Designing a Minibinder Against a Bifunctional DNA Primase/Polymerase

The target is an Actinomycetes protein containing a bifunctional DNA primase/polymerase N-terminal domain, and the sequence used may represent only one domain.

Target sequence: MTNGLECALACVERGWPVVPGALWHNDNYMDPVFGREWESLELCPADMAVTDEDLVRLWWPVLPSRLMRSTLVVTVADLVAVALELDRAEHLVTLKAFTADPTPVVVVPAFERPAVFLLSSSRGLSREEIFPIGATVPLPPSVVEGREVSWLSPMADCEELMTGEQLSLLMM

Starting binder, 70 residues: DILDFLLEILDNGDDMDEDELYSLWKVLFQAAWRSFQEGEKNGNSSETKKLIRKVVDKFNKVLEKYEERQ

Backbone model:
Amino acid sequence: MTNGLECALACVERGWPVVPGALWHNDNYMDPVFGREWESLELCPADMAVTDEDLVRLWWPVLPSRLMRSTLVVTVADLVAVALELDRAEHLVTLKAFTADPTPVVVVPAFERPAVFLLSSSRGLSREEIFPIGATVPLPPSVVEGREVSWLSPMADCEELMTGEQLSLLMM
Amino acid sequence: DILDFLLEILDNGDDMDEDELYSLWKVLFQAAWRSFQEGEKNGNSSETKKLIRKVVDKFNKVLEKYEERQ
Repeated sequence: MTNGLECALACVERGWPVVPGALWHNDNYMDPVFGREWESLELCPADMAVTDEDLVRLWWPVLPSRLMRSTLVVTVADLVAVALELDRAEHLVTLKAFTADPTPVVVVPAFERPAVFLLSSSRGLSREEIFPIGATVPLPPSVVEGREVSWLSPMADCEELMTGEQLSLLMM
Repeated sequence: DILDFLLEILDNGDDMDEDELYSLWKVLFQAAWRSFQEGEKNGNSSETKKLIRKVVDKFNKVLEKYEERQ
């Protein structure tokens, strides 16, 4: 199983802000410490996101013996998220121009548009596809509404983020 | 300071029950995250991180003792 701590560390190494996420069990989100009902995937508000490796190492393994922790990345001015239909995203990630310099793409099956592209800029894209600043994007091994999140384009294979303009050109 | 207060509570926490620990957990993580962000703004991040580490380590020890009693 993918380790949520490893994901969070990879995010902060790139300067991406993260928060820990709740676990999914018995058709509910649950806190990772006591298993009590939690109202959403986010354990903390997005505005409390951190990019500090020391804090990530303190928080994510707080209860290593009980629960694995989810990682959520938080959108900021130079880390934006755009959601596309899965079939469209599956086509785009096969293009030579995409594979030559890929951008991370996560599949969140619970979303109406499940394929979430991480980009350095939203310029050139439609507003309806763009997450607002301060939104959270769940990363593997998160479970959202009982459905596992997975990579369509792993962040580990991506050196930099595409811009929205670059993605828009691929979609032409 | 909220982090110093939490340390004092945790120093006496060896016999806490689950409800007490849950209430403390909810307060602890939000207070620590808020304190860190304030420390960054004020140039105190190194000292604040040390205090957060103490609080988290102490909470984990109290929680482990609770789990051993179950």

The target's site combines a helical stretch, bearing Asp54, Leu55, Leu58 and Trp59, with several loops. One loop runs from Asp31 to Trp38, another carries Met48, Val50 and Asp52, and a third includes Leu63. The binder meets them with its second and third helices.

All structures here are computed, as is every judgment that an edit strengthens, weakens or preserves binding. Each variant is built on the best design so far, called the working design, and compared with it.

1. Binder phenylalanine 36, which lies in helix 2 against target Asp52 and Leu55, is changed to tyrosine. The edit appears neutral for predicted binding and is not kept. Tyr36 touches only Leu55, so the added hydroxyl seems to bring no benefit here.

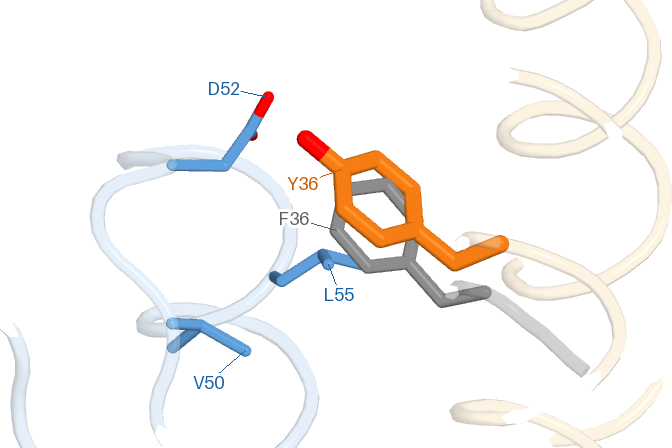
Phenylalanine 36 to tyrosine near target Asp52 and Leu55, with the old side chain gray, the new one orange and target residues blue. The close-ups each come from a single predicted structure, whose polar contacts are dashed; the description keeps to bonds found in a majority of the models.

2. Binder tryptophan 33, resting on target Met48 and Val50 from helix 2, becomes phenylalanine. This is predicted to make the binder more potent, and the variant becomes the working design. Phe33 keeps both partners and adds target Asp47 and Trp59. The smaller ring probably settles more readily between the loop and the helix.

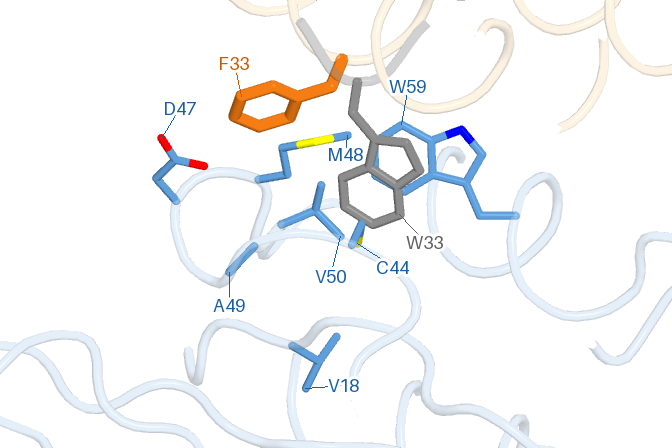
Tryptophan 33 to phenylalanine among target Asp47, Met48, Val50 and Trp59.

3. Binder serine 46, in helix 3 and without a lasting target contact, becomes lysine. Computed binding is essentially unchanged, and serine stays. The lysine also finds no steady partner. Contacts appear elsewhere, including a salt bridge from binder Arg34 to target Asp47, but bring no evident advantage.

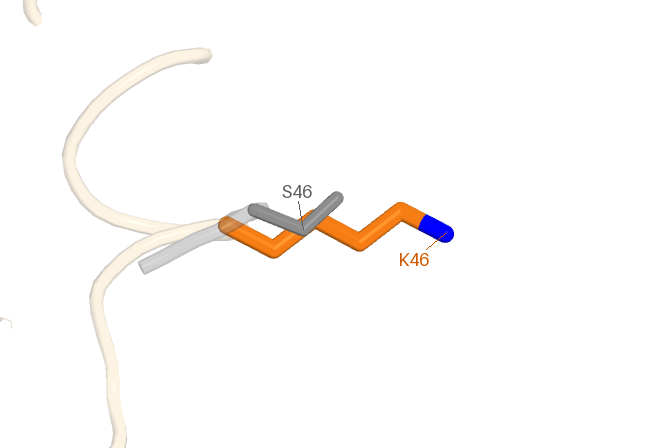
Serine 46 to lysine, with no target residue close enough to be drawn.

4. Binder glutamate 18, in helix 2, lies against target Phe34 and forms a salt bridge with Arg36. It is changed to serine. The variant is expected to bind less well and is set aside. Ser18 hydrogen-bonds to Arg36 but leaves Phe34, and binder Trp25 loses target Trp38. Neutral hydrogen bonds apparently cannot replace the charge pair and its accompanying packing.

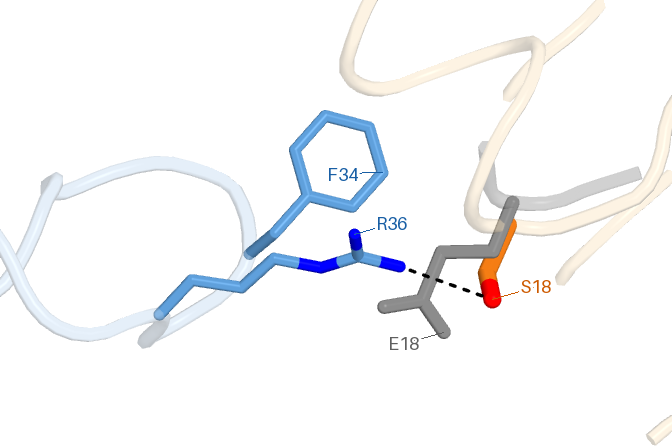
Glutamate 18 to serine beside target Phe34 and Arg36.

5. This variant changes binder tyrosine 22 to methionine and phenylalanine 36 to tyrosine in helix 2, and valine 56 to phenylalanine in helix 3. The old residues touch, respectively, target Phe34 and Arg36, Leu55, and just the edge of Leu58. Together the edits appear to boost predicted binding, and all are carried forward.

Met22 lies along target Asp31, Pro32 and Val33, Tyr36 adds a hydrogen bond to Asp52, and Phe56 covers Leu58 and Trp59. Better nonpolar packing may outweigh binder Trp25's loss of target Asp31, Phe34 and Trp38, though no edit can be credited individually.

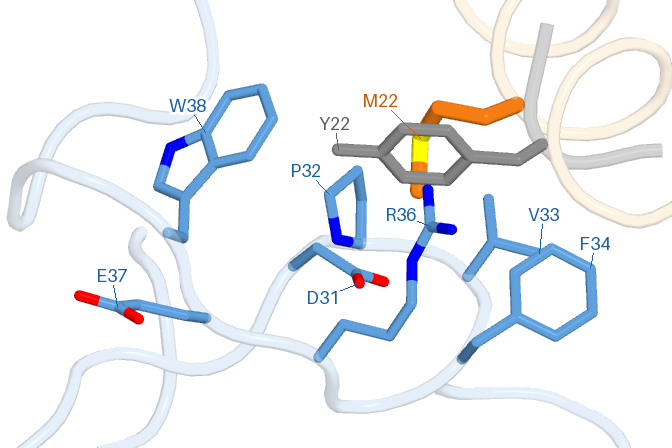
Tyrosine 22 to methionine near target Asp31, Pro32, Val33, Phe34 and Arg36.

6. Binder lysine 49, in helix 3, forms salt bridges with target Asp52 and Asp54. It is changed to tyrosine. The model makes this a far less potent binder, so lysine is retained. Tyr49 still rests on Asp54, but both bridges are gone. This acidic patch probably needs a positive partner.

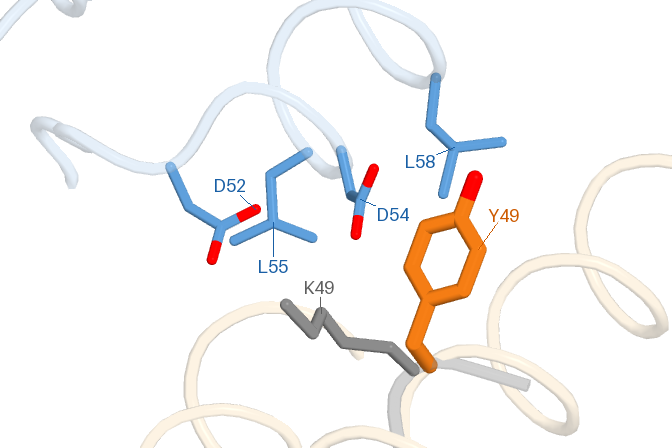
Lysine 49 to tyrosine near target Asp52 and Asp54.

7. In binder helix 2, glutamine 30 becomes glutamate, phenylalanine 33 becomes tryptophan, and tyrosine 36 becomes isoleucine. Beforehand, Gln30 grazes target Met48, Phe33 contacts Met48, Val50 and Trp59, and Tyr36 touches Leu55 and hydrogen-bonds to Asp52. Predicted binding deteriorates sharply, and the set is dropped. Glu30 rests on Met48, but Trp33 keeps only Met48 and Ile36 only Leu55. The thinner packing may be responsible, although the edits' shares cannot be separated.

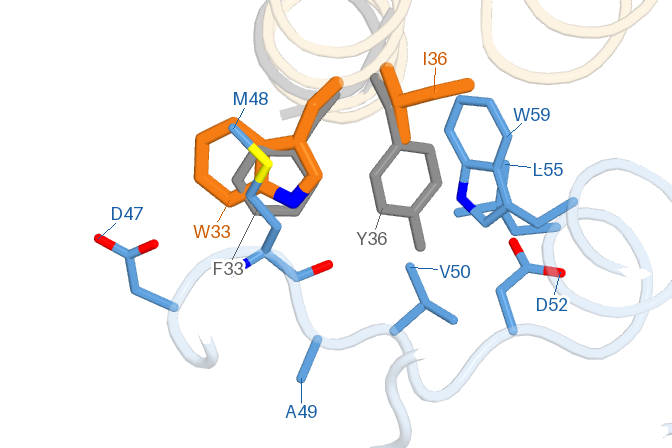
Phenylalanine 33 to tryptophan and tyrosine 36 to isoleucine near target Met48, Val50, Asp52, Leu55 and Trp59.

8. Binder alanine 32, in helix 2 and only brushing target Trp59, becomes serine. The variant is expected to bind much better and becomes the working design. Ser32 hydrogen-bonds to Trp59, plausibly satisfying the indole NH while adding little bulk. Binder Ile52 also gains target Leu55, and the Leu63 residues of the two chains meet. The hydrogen bond from binder Tyr36 to target Asp52 disappears, suggesting that it is dispensable.

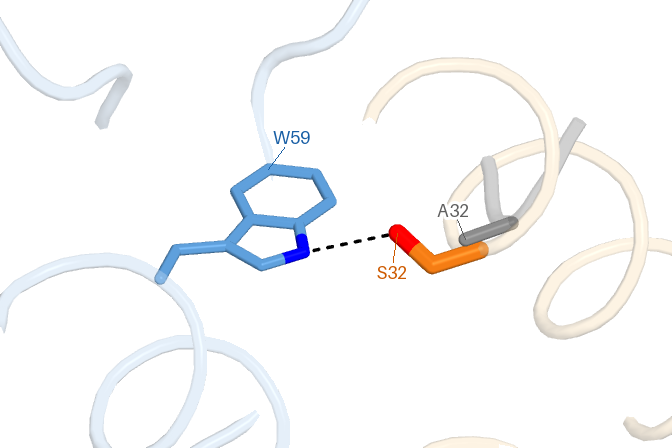
Alanine 32 to serine beside target Trp59.

9. Binder leucine 63, in helix 3, nestles among target Val33, Phe34, Leu63 and Pro64. It is changed to phenylalanine. The edit appears to compromise predicted binding and is discarded. The ring retains only target Phe34 and Leu63, while binder Met22 and Trp25 lose part of their hold on the loop around target Pro32. A broad, rigid ring may fit this corner poorly.

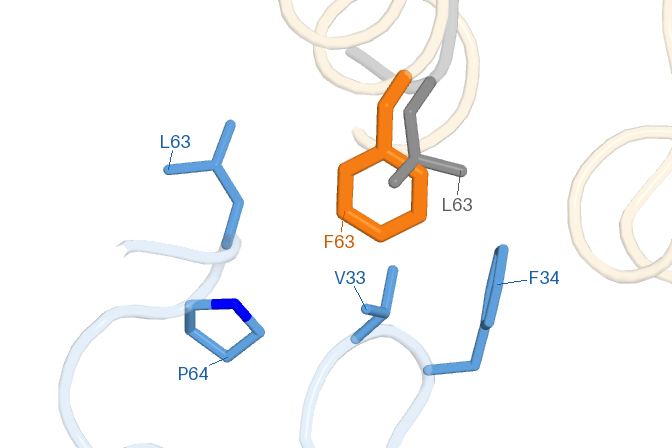
Leucine 63 to phenylalanine among target Val33, Phe34, Leu63 and Pro64.

10. Binder glutamate 18, touching target Phe34 and paired with Arg36, now becomes valine. This is predicted to render the binder much less potent, and glutamate stays. Val18 contacts both residues without a salt bridge, and binder Met22 shifts from target Asp31, Pro32 and Val33 to Phe34. Serine and valine both remove the negative charge, making it the likely requirement; valine also lacks serine's hydrogen bonding.

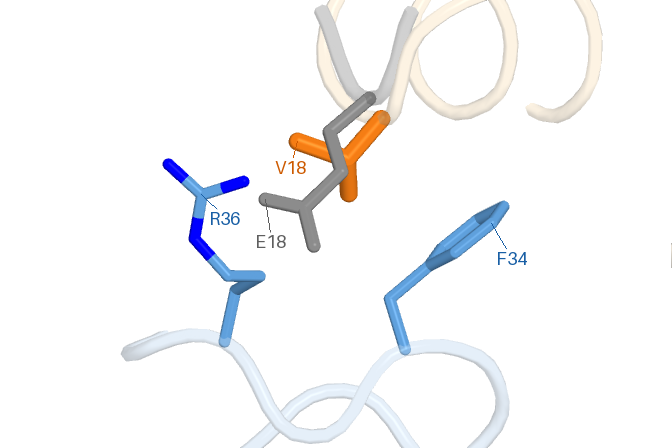
Glutamate 18 to valine beside target Phe34 and Arg36.

11. Binder arginine 53, which leans on target Leu58 from helix 3, becomes glutamine. Computed binding declines, and the edit is not adopted. Gln53 still touches Leu58, so the local contacts do not explain the decline. Farther along, the two Leu63 residues part, perhaps reflecting a shift of the helix.

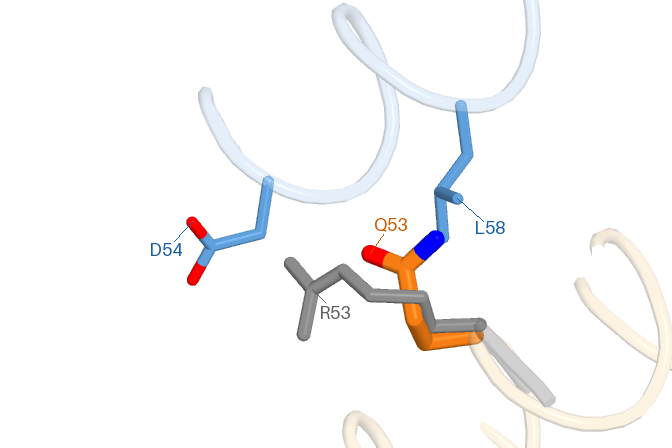
Arginine 53 to glutamine near target Asp54 and Leu58.

12. Binder isoleucine 52, in helix 3 against target Leu55 and Leu58, becomes leucine. The variant is expected to bind worse and is set aside. Leu52 keeps only Leu58, and binder Asn60 and Leu63 both lose target Leu63, although binder Glu67 gains a salt bridge with target Arg66. Since the isomers are equal in size, the position of the branch probably matters.

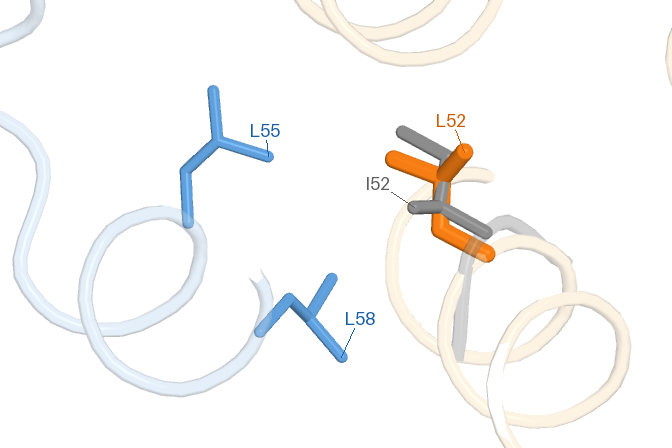
Isoleucine 52 to leucine beside target Leu55 and Leu58.

13. Binder methionine 22 becomes tyrosine and glutamine 30 becomes asparagine in helix 2, while asparagine 60 becomes proline in helix 3. The old residues touch, respectively, target Asp31 through Val33, Met48, and Leu63. The combination appears to weaken predicted binding greatly and is dropped.

Tyr22 returns to target Phe34 and Arg36, Asn30 keeps Met48, and Pro60 merely grazes Val62. Proline lacks the backbone NH used in helical hydrogen bonding and may distort helix 3, but its effect is not isolated.

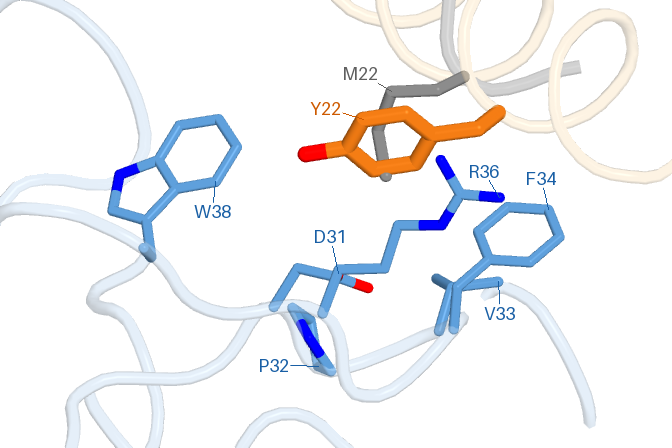
Methionine 22 to tyrosine near target Asp31, Pro32, Val33, Phe34 and Arg36.

14. Binder arginine 53, resting on target Leu58, is this time changed to phenylalanine. The modelled binder is far less potent, so arginine remains. As with glutamine, Leu58 stays in contact and the two Leu63 residues separate. Both replacements remove a positive charge near target Asp54, which might matter, although no salt bridge from Arg53 is seen.

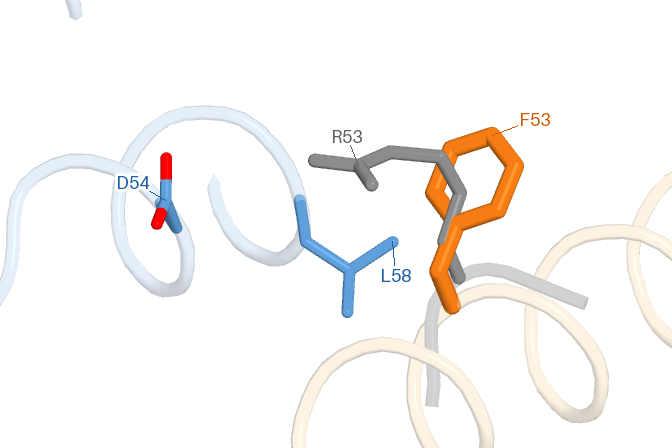
Arginine 53 to phenylalanine near target Asp54 and Leu58.

15. Binder phenylalanine 33, spanning target Met48, Val50 and Trp59, becomes isoleucine. Predicted binding falls steeply, and the edit is discarded. Ile33 keeps Met48 and Trp59 but misses Val50, and binder Phe29 loses target Met48. The shorter, branched side chain probably underfills the space, and a restored hydrogen bond from binder Tyr36 to target Asp52 does not compensate.

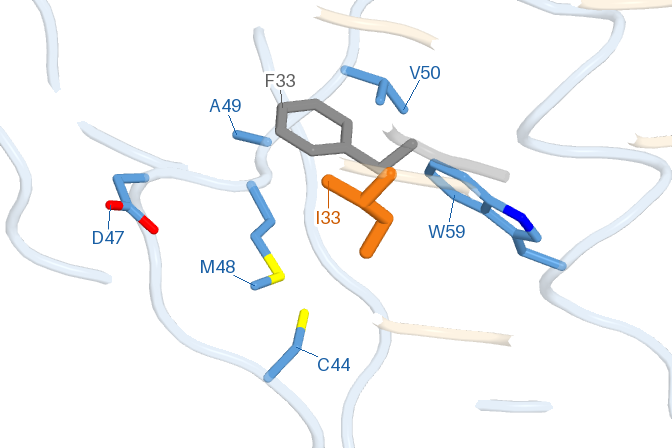
Phenylalanine 33 to isoleucine among target Met48, Val50 and Trp59.

16. Binder phenylalanine 33, with the same partners, reverts to tryptophan as a lone edit. The variant is expected to bind less well, and phenylalanine stays. Trp33 contacts target Met48 and Trp59 but not Val50, and the two Leu63 residues part. Of the residues tried here, only phenylalanine reaches Met48, Val50 and Trp59 together, suggesting a preference for its size and shape.

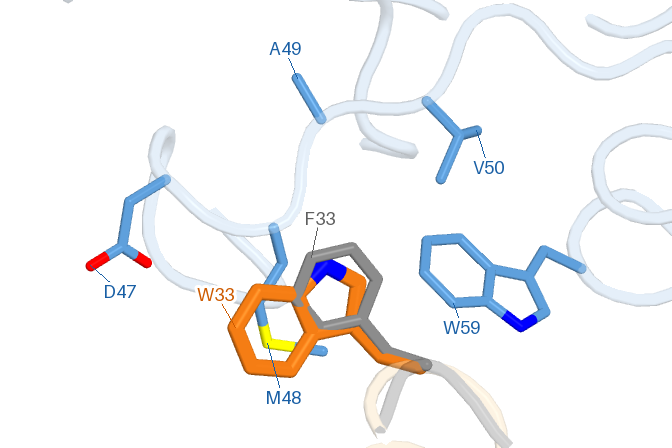
Phenylalanine 33 to tryptophan among target Met48, Val50 and Trp59.

17. Binder glutamine 30, lying against target Met48 in helix 2, becomes phenylalanine. The edit appears to reduce predicted binding and is not kept. Despite its bulk, Phe30 makes only glancing contact with Met48. The ring may be unable to turn toward the methionine as the flexible glutamine does.

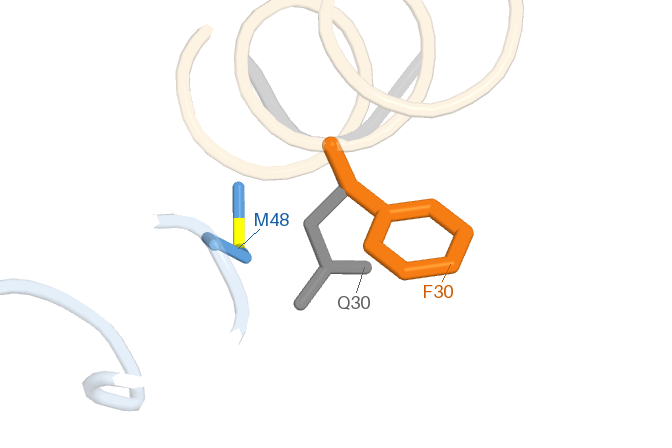
Glutamine 30 to phenylalanine beside target Met48.

The best design overall is variant 8, which differs from the start by Met22, Ser32, Phe33, Tyr36 and Phe56. It is predicted to bind far better than the starting binder, and its interface is modelled with confidence.

Final sequence: DILDFLLEILDNGDDMDEDELMSLWKVLFQASFRSYQEGEKNGNSSETKKLIRKVFDKFNKVLEKYEERQ

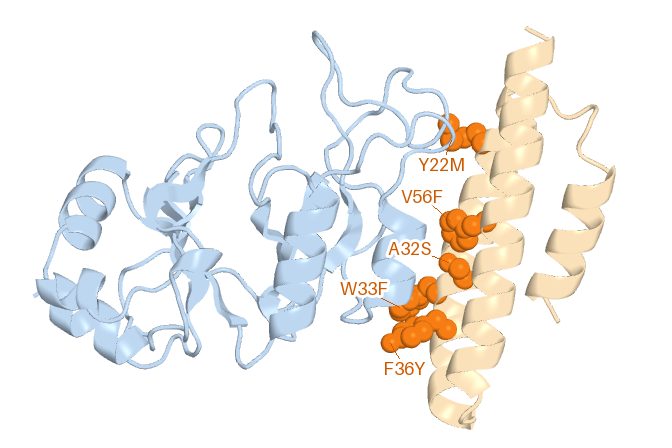
The whole final complex, with the target pale blue, the binder pale orange and side chains that differ from the start as orange spheres.

Against this target, the predictions favor a closely fitted nonpolar core around target Trp59. Binder position 33 prefers phenylalanine to tryptophan or isoleucine, and position 32 prefers a small hydrogen-bonding serine to alanine. Binder Phe29, never varied, also lies in this core, reaching target Pro20, Cys44, Met48 and Trp59. Isoleucine at binder position 52 suits target Leu55 and Leu58, while leucine at 63 suits the corner formed by target Val33, Phe34, Leu63 and Pro64. Binder Met22 and Phe56 extend the packing, but are supported only as a group with Tyr36.

Around the core, the predictions favor an acid at binder position 18 facing target Arg36, and lysine at 49 facing target Asp52 and Asp54. They also favor arginine at binder position 53, for less certain reasons. Position 36 accepts phenylalanine or tyrosine, and position 46 serine or lysine. They disfavor removing the charges at 18, 49 and 53, placing aromatic rings at 30 or 63 and, more tentatively, putting proline within helix 3.